# Mutational analysis of a minibinder against a bacterial DUF4007 protein

The surface that the binder covers on this bacterial DUF4007 domain-containing protein is a mixture of helices and loops, where aromatic and aliphatic side chains lie among charged ones. The binder is a 64-residue minibinder with two helices.

Target sequence: MKFNKNRVAFGRHESFALRYGWLTKGYNALVFEPNFFKSEDATTVLGVGKNMVNAIKYWLTASQLINDNKQEPTTLGKLIFDKEKGYDPYLEDEATIWLIHWLLASNAENSTAIFWFFNKFHKAGFTGLEVQTALKDFVKDQVETKVSATTLKNDAQLVLRMYTPSKANAKTPVEEALDSPLSLLRLIGTGSSSKHYLSKPEEREHLPLGVLGFAVTKLMKDKGVSSLPIEDLMYAKDDFAAPGAIFRLTENALVTKLEQLVNYLPGKLTIRETAGIHQLYILDDKIKPVNYLSKHYKDSIKGVAA

Starting binder sequence: SFRRRIERLFRFLRRFRRRYRDRFRGPPGFKDFRKFWEEFYKELRKFFRRLRRREEREEEEEEQ

In silico complex, binder last:
């Protein structure tokens, strides 16, 4: 979750945005056949061209569902996508789309453009050229790896394509889910002109508490801290991912959701005001971030989540 | 509203998959994997076309 100047990834998606079913397809194929993505028949099995096979492999890596070096599932990939025991192997719960967004936008090493956009690009209204220019400036100033201008242009355009609903399909969100499932979250929208984009903090009433709880507790454990100011969850600090920024929450929305989160898994977290500063505390040093995901999915099956 | 359309989308995905999962008795074996996804997308597109035609009829009736 921490940005490192020497550990970045651009252009690995072959300019193909993540599409519905790609994670499920690629995950299941890899589980059935070790080293599947090196197989001669990968294109035939997945029903796509060679560049899209590479894109599917990349998106599984960037979303932290597989280990690219070992060509095998991660623990999180198994938790969600396992055919028999996975919580949502076919992406039938919107919460899983929110989770995938967090996993991409917190992955500074393998998903650098998405990490940068959500954690470090703070304009609420902008053009595609402004995003492209800002990304080039970020890479020039902060990245020690050489990256071509064409690659950065393509990555900036891809972020917008993945997260922005098409104006032509505004009435048919079902068809948009096939081509751009992350756009369903509405974290990036268009203004009155198709060349103007909006990505502003909002209440995000439909961000699931289980996803937020996973994100926040995972971040605190990765930082090695048992407490932090709530402000550190809103703004990327010390090059760490910021859940408030990634989910495009207002500060008030984050505080309200964290208060709800305290009651979501009793005895795990608390909020205290110390010297006028609201801080989030881990009460149970054996806290497991994945238990927030498990609670969400189990509650959804029982129909008790509202 | 947009929120209701998103909720309707995820209900359709769950119902749609359950219907076609029963027809195929779950995900097929490795050799049939591509065929499964081709049929899934094909049937899903049929549902989208029917939904869109229903919305067009409702809009025409409101204009009358």
């Amino acid at each position: 979750m921490k940005f490192n100047k020497n550990r970045v990834a651009f252009g690995r998606h072959e300019s193909f945005a993540l599409r519905y079913g790609w994670l499920t397809k690629g995950y299941n194929a890899l589980v059935f056949e070790p080293n599947f993505f090196k197989s001669e028949d990968a294109t035939t099995v997945l029903g796509v061209g060679k560049n899209m096979v590479n894109a599917i492999k990349y998106w599984l890596t960037a979303s932290q569902l597989i280990n690219d070096n070992k060509q095998e599932p991660t623990t999180l990939g198994k938790l969600i996508f396992d055919k028999e025991k996975g919580y949502d192997p076919y992406l039938e719960d919107e919460a899983t789309i929110w989770l995938i967004h967090w996993l991409l936008a917190s992955n500074a090493e393998n998903s650098t453009a998405i990490f940068w956009f959500f954690n470090k690009f703070h304009k609420a209204g902008f053009t595609g050229l402004e995003v492209q220019t800002a990304l080039k400036d970020f890479v020039k100033d902060q990245v020690e790896t050489k990256v071509s201008a064409t690659t950065l242009k393509n990555d900036a355009q891809l972020v917008l394509r993945m997260y922005t609903p098409s104006k032509a399909n505004a009435k048919t969100p079902v068809e948009e889910a096939l081509d751009s499932p992350l756009s369903l979250l509405r974290l990036i929208g268009t203004g009155s002109s198709s060349k103007h984009y909006l990505s502003k903090p909002e209440e995000r009433e439909h961000l699931p508490l289980g996803v937020l709880g996973f994100a926040v507790t995972k971040l605190m454990k990765d930082k090695g801290v048992s407490s932090l100011p709530i402000e550190d969850l809103m703004y990327a600090k010390d090059d760490f991912a910021a859940p408030g920024a990634i989910f495009r929450l207002t500060e008030n929305a984050l505080v309200t959701k964290l208060e709800q989160l305290v009651n979501y898994l009793p005895g795990k977290l608390t909020i205290r005001e110390t010297a006028g500063i609201h801080q989030l505390y881990i009460l149970d040093d054996k806290i497991k971030p994945v238990n927030y995901l498990s609670k969400h999915y189990k509650d959804s099956i029982k129909g008790v989540a509202a | 509203s947009f929120r209701r359309r998103i909720e309707r989308l995820f209900r359709f995905l769950r119902r749609f998959r359950r219907r076609y999962r029963d027809r195929f008795r779950g995900p097929p074996g490795f050799k049939d994997f591509r065929k499964f996804w081709e049929e899934f997308y094909k049937e899903l597109r049929k549902f989208f076309r029917r939904l869109r035609r229903r919305e067009e009829r409702e809009e025409e009736e409101e204009e009358q």

All structures and outcomes here are computed, not measured, and real binding may differ. Each mutant is built from, and compared with, the best design so far, called the reference. Mutated positions always belong to the binder.

## 1. Position 10

The mutation is F to W at position 10, in the first helix, where phenylalanine rests against target E92, D93, E94 and I97. Its predicted effect is to weaken binding. The mutant has no reliable pose, perhaps because the larger indole does not fit, and it is set aside.

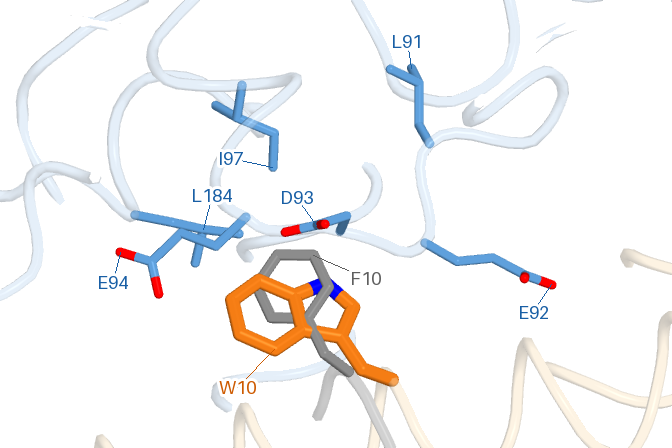
F to W at position 10 near target E92, D93, E94 and I97, with the old side chain gray, the new one orange and target residues blue. Throughout, dashed lines are the polar contacts of just the one model drawn; the text follows the consensus of the predictions, so the two can differ.

## 2. Positions 3, 10 and 34

This mutant combines R to W at position 3, F to H at position 10 and R to F at position 34. R3 pairs with target E94 and touches H206, F10 covers the E92–I97 patch, and R34 grazes target T44, V45 and G47. The mutant shows poorer predicted binding. Its placement is uncertain, and although losing a salt bridge or making position 10 more polar could hurt, neither is tested alone.

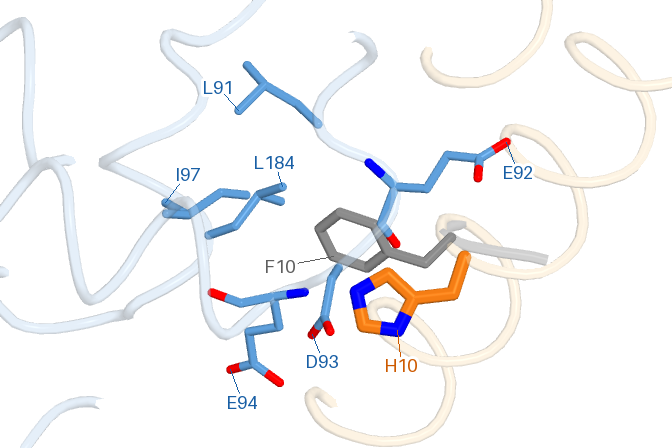
F to H at position 10, beside target L91 to E94, I97 and L184.

## 3. Positions 13 and 33

L to Y at position 13 accompanies F to L at position 33. The old side chains contact target Y20 and target K25 and N28, respectively. The model suggests that the pair hinders recognition of the target. No dependable pose emerges to distinguish crowding at 13 from reduced packing at 33.

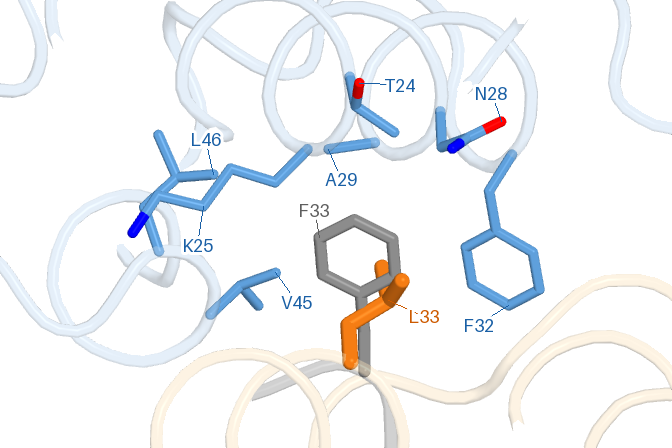
F to L at position 33, with target K25, N28 and their neighbours.

## 4. Positions 2 and 37

The mutations are F to M at position 2, which touches target P173 and R186, and W to L at position 37, which spans target G21, T24, K25 and Y90. This mutant is predicted to be a worse binder than the reference. It cannot be placed confidently. Leucine may cover too little of the indole's footprint, though methionine could also contribute.

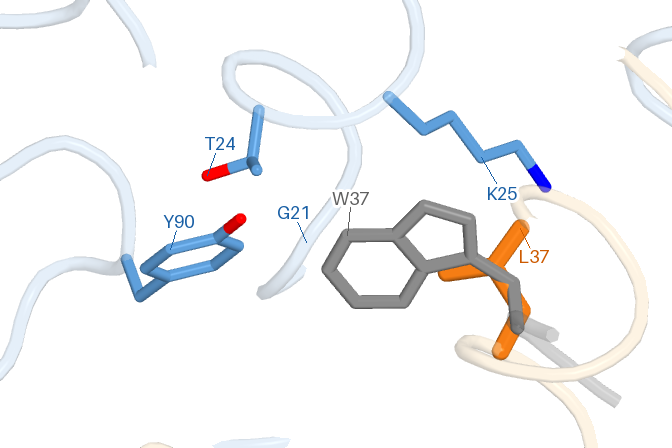
W to L at position 37, facing target G21, T24, K25 and Y90.

## 5. Position 40

F to D at position 40 replaces a second-helix ring that lies against target Y20. The expected effect on binding is to weaken it. The model finds no settled pose, plausibly because a short, charged carboxylate cannot replace aromatic packing. The starting design remains the reference.

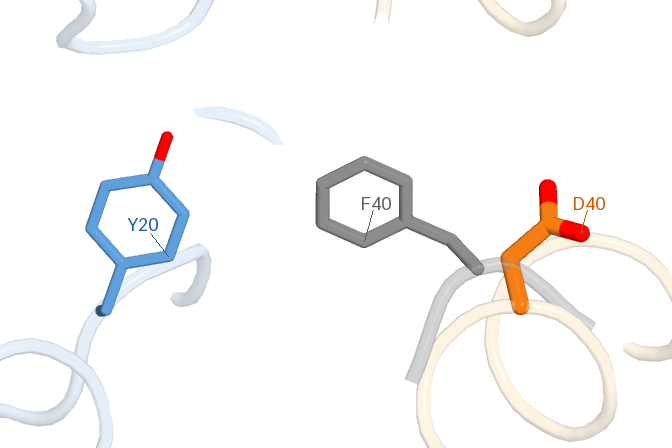
F to D at position 40, next to target Y20.

## 6. Position 2

F to E at position 2 alters the N-terminal loop, where the ring touches target P173 and R186. The mutant shows far better predicted binding and becomes the reference. E2 forms a salt bridge with R186, suggesting that an acid suits this basic neighbour. Elsewhere, binder F10 reaches target L184 and binder R34 hydrogen-bonds to the backbone of target T44, so the gain may extend beyond one charge pair.

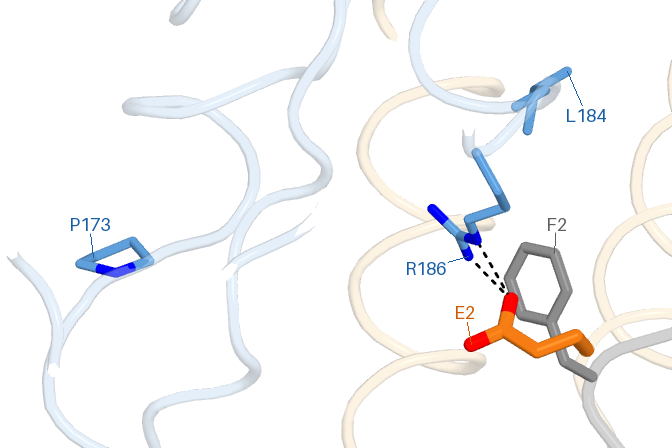
F to E at position 2, near target P173, L184 and R186.

## 7. Positions 10 and 48

F to L at position 10 is paired with F to Y at position 48. F10 contacts the target's E92–I97 patch and L184, while F48 lies on target V174 and L178. The model suggests that these mutations enhance recognition, and both are carried forward. L10 retains E92 and E94, while Y48 keeps L178 and adds a hydrogen bond to D179. The new hydroxyl is a plausible cause, but its share is unknown, and binder E2 meanwhile loses its salt bridge.

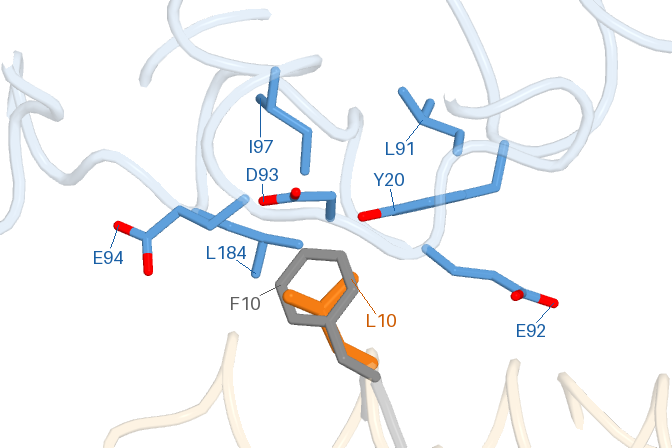
F to L at position 10, among target Y20, L91 to E94, I97 and L184.

## 8. Positions 5, 13 and 19

The mutations are R to P at position 5, L to G at position 13 and R to K at position 19. R5 hydrogen-bonds to target S166 and pairs with D179, but sits near the positive R186. L13 touches target Y20, and R19 has no lasting contact. The mutant is predicted to bind better than the reference and replaces it.

P5 and G13 only graze the target, and K19 stays clear. Binder L9 gains target P181, and L10 gains Y20 and D93. Relieving repulsion and removing bulk may let the first helix settle, although the three mutations cannot be credited separately.

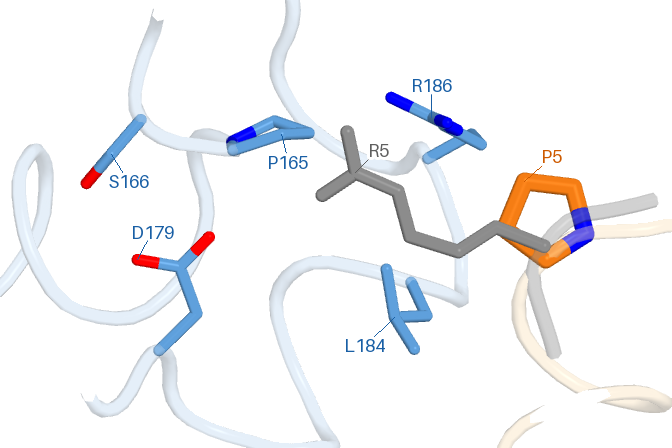
R to P at position 5, near target S166, D179, L184 and R186.

## 9. Positions 17, 34 and 52

This mutant carries R to N at position 17, R to I at position 34 and R to H at position 52. R17 touches target Y90 and pairs with E92, and R34 bonds to the T44 backbone. R52 lies along target S166–A168, bonds to the A177 backbone and pairs with D179. Together the mutations are predicted to weaken binding greatly. No reliable pose remains, perhaps because several long-reaching polar contacts disappear at once.

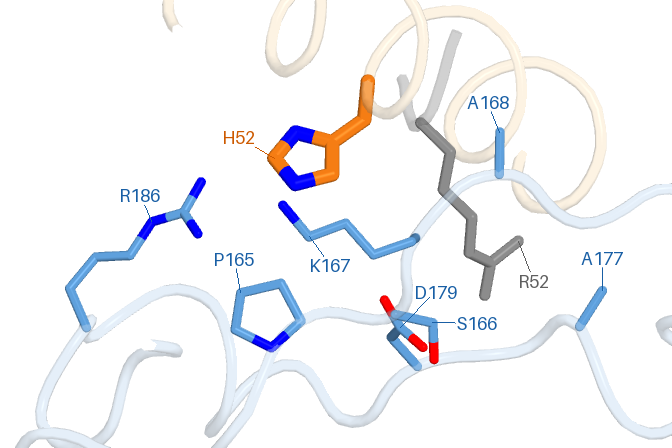
R to H at position 52, overlaid on the reference pose, with target S166 to A168, A177 and D179.

## 10. Position 48

Y to K at position 48 replaces a ring that covers target L178 and D179 and hydrogen-bonds to the D179 backbone. The mutant shows poorer predicted binding. K48 keeps only L178, and binder R52 loses its bonds to target A177 and D179. Despite the nearby acid, this site appears to favor a ring over a positive charge.

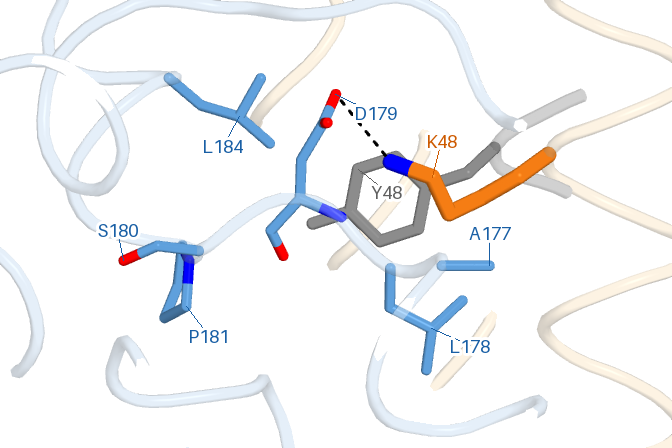
Y to K at position 48, beside target A177 to P181 and L184.

## 11. Position 30

F to K at position 30 changes a second-helix residue resting on target V45. The model suggests that this leaves recognition about the same, and the reference is retained. K30 contacts target F32 instead, so its aliphatic stem may substitute adequately for the ring.

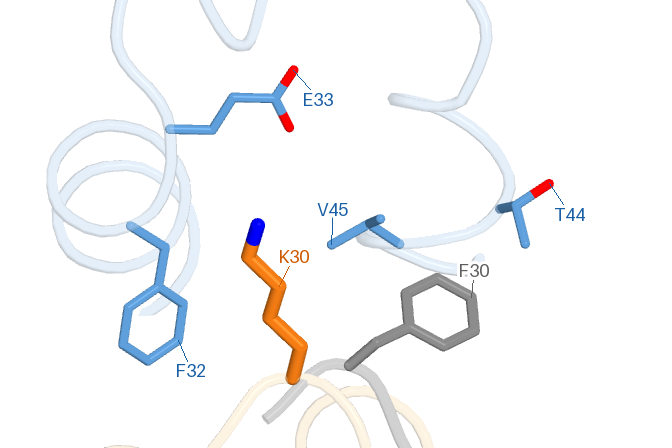
F to K at position 30, near target F32, E33, T44 and V45.

## 12. Positions 29 and 48

G to S at position 29, a loop residue without steady target contact, joins Y to K at position 48, where tyrosine engages target L178 and D179. This mutant is expected to bind far worse than the reference. S29 makes no steady contact, K48 only brushes its site, and binder L10 and Y41 lose packing against target Y20. Since K48 alone costs less, serine probably adds to the penalty, perhaps by restricting the turn between the helices.

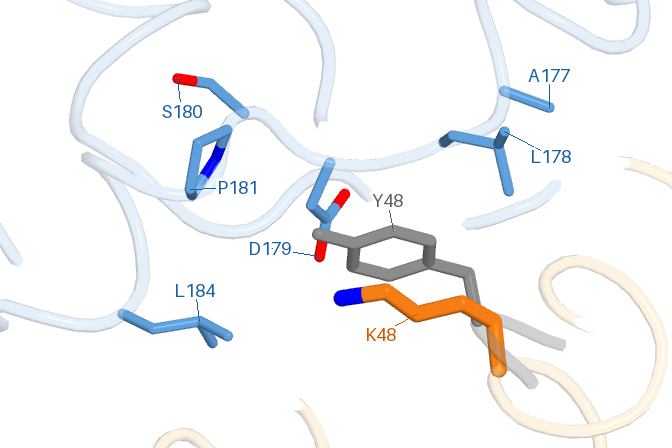
Y to K at position 48, with target L178, D179 and surrounding residues.

## 13. Position 10

L to N at position 10 replaces a side chain packed against target Y20, E92, D93 and E94. The predicted effect is to weaken binding severely. The pose becomes uncertain. Asparagine is close to leucine in size, so its polarity, and possibly its lower helix propensity, is the likely cause.

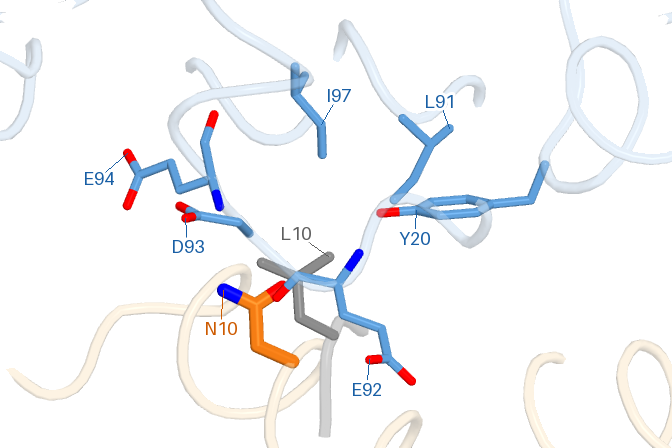
L to N at position 10, among target Y20, L91 to E94 and I97.

## 14. Positions 17 and 34

R to Y at position 17 comes with R to H at position 34. R17 contacts target Y90 and E92, and R34 bonds to the T44 backbone. The mutant shows essentially unchanged predicted binding and is not adopted. Y17 lies against Y90 and E92 without a salt bridge, while H34 scarcely reaches the target. Added packing, including binder L10 on target I97, may offset the lost polar bonds.

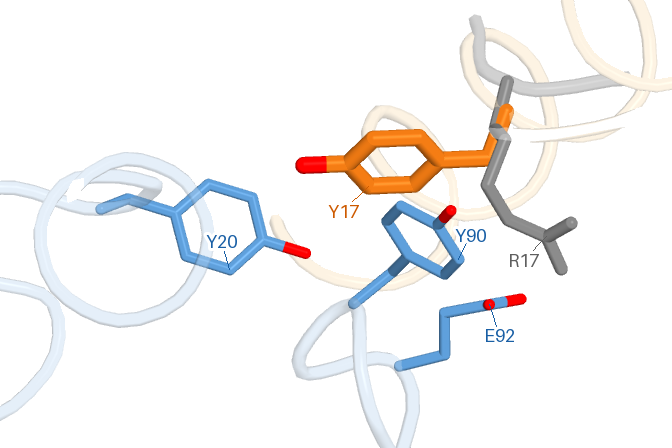
R to Y at position 17, near target Y20, Y90 and E92.

## 15. Positions 6 and 37

I to L at position 6 accompanies W to F at position 37. I6 contacts target E94, I97 and L184, and W37 covers target G21, T24 and K25. The model suggests that the pair strongly hinders recognition. L6 loses I97, F37 loses G21, and binder E7 approaches the like-charged target E94. Exact shape seems to matter at one or both positions.

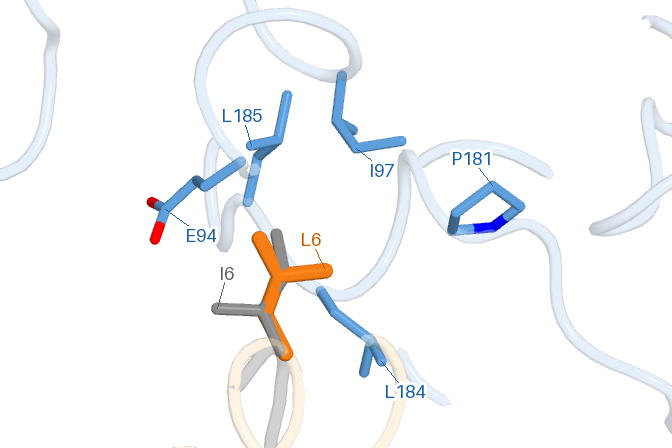
I to L at position 6, beside target E94, I97, P181, L184 and L185.

## What the predictions favor

The best design is mutant 8, which carries E2, P5, L10, G13, K19 and Y48. It has a confidently modelled interface and is predicted to bind far better than the starting design.

Final binder sequence: SERRPIERLLRFGRRFRRKYRDRFRGPPGFKDFRKFWEEFYKELRKFYRRLRRREEREEEEEEQ

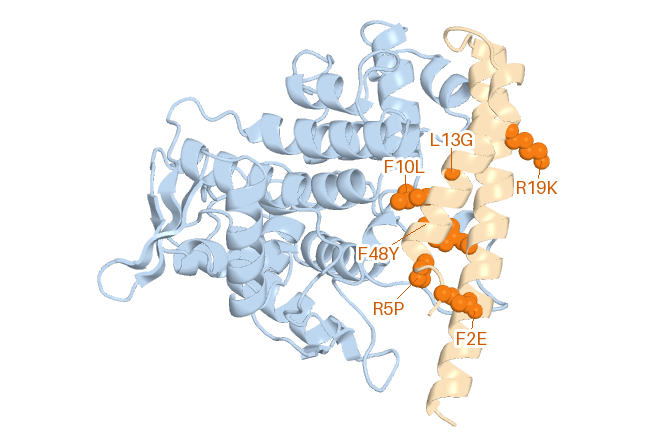
The final complex, with the target pale blue, the binder pale orange and side chains that differ from the start as orange spheres.

The predictions favor a nonpolar core around target Y20, supplied by binder L9, L10, F40, Y41 and L44. Position 10 suits a moderately sized hydrophobic residue, not tryptophan or asparagine, and position 40 should avoid aspartate. Isoleucine at 6 and tryptophan at 37 are best retained, though both are tested only in combinations.

At target L178 and D179, the model favors tyrosine over lysine at binder position 48, with R52 bonding alongside. Near target R186, it prefers glutamate to phenylalanine at position 2 and accepts the loss of arginine at 5. Position 30 tolerates lysine, and positions 17 and 34 jointly tolerate tyrosine and histidine. Replacing the arginines at 17, 34 and 52 together is disfavored, as, apparently, is exchanging the loop glycine at 29 for serine.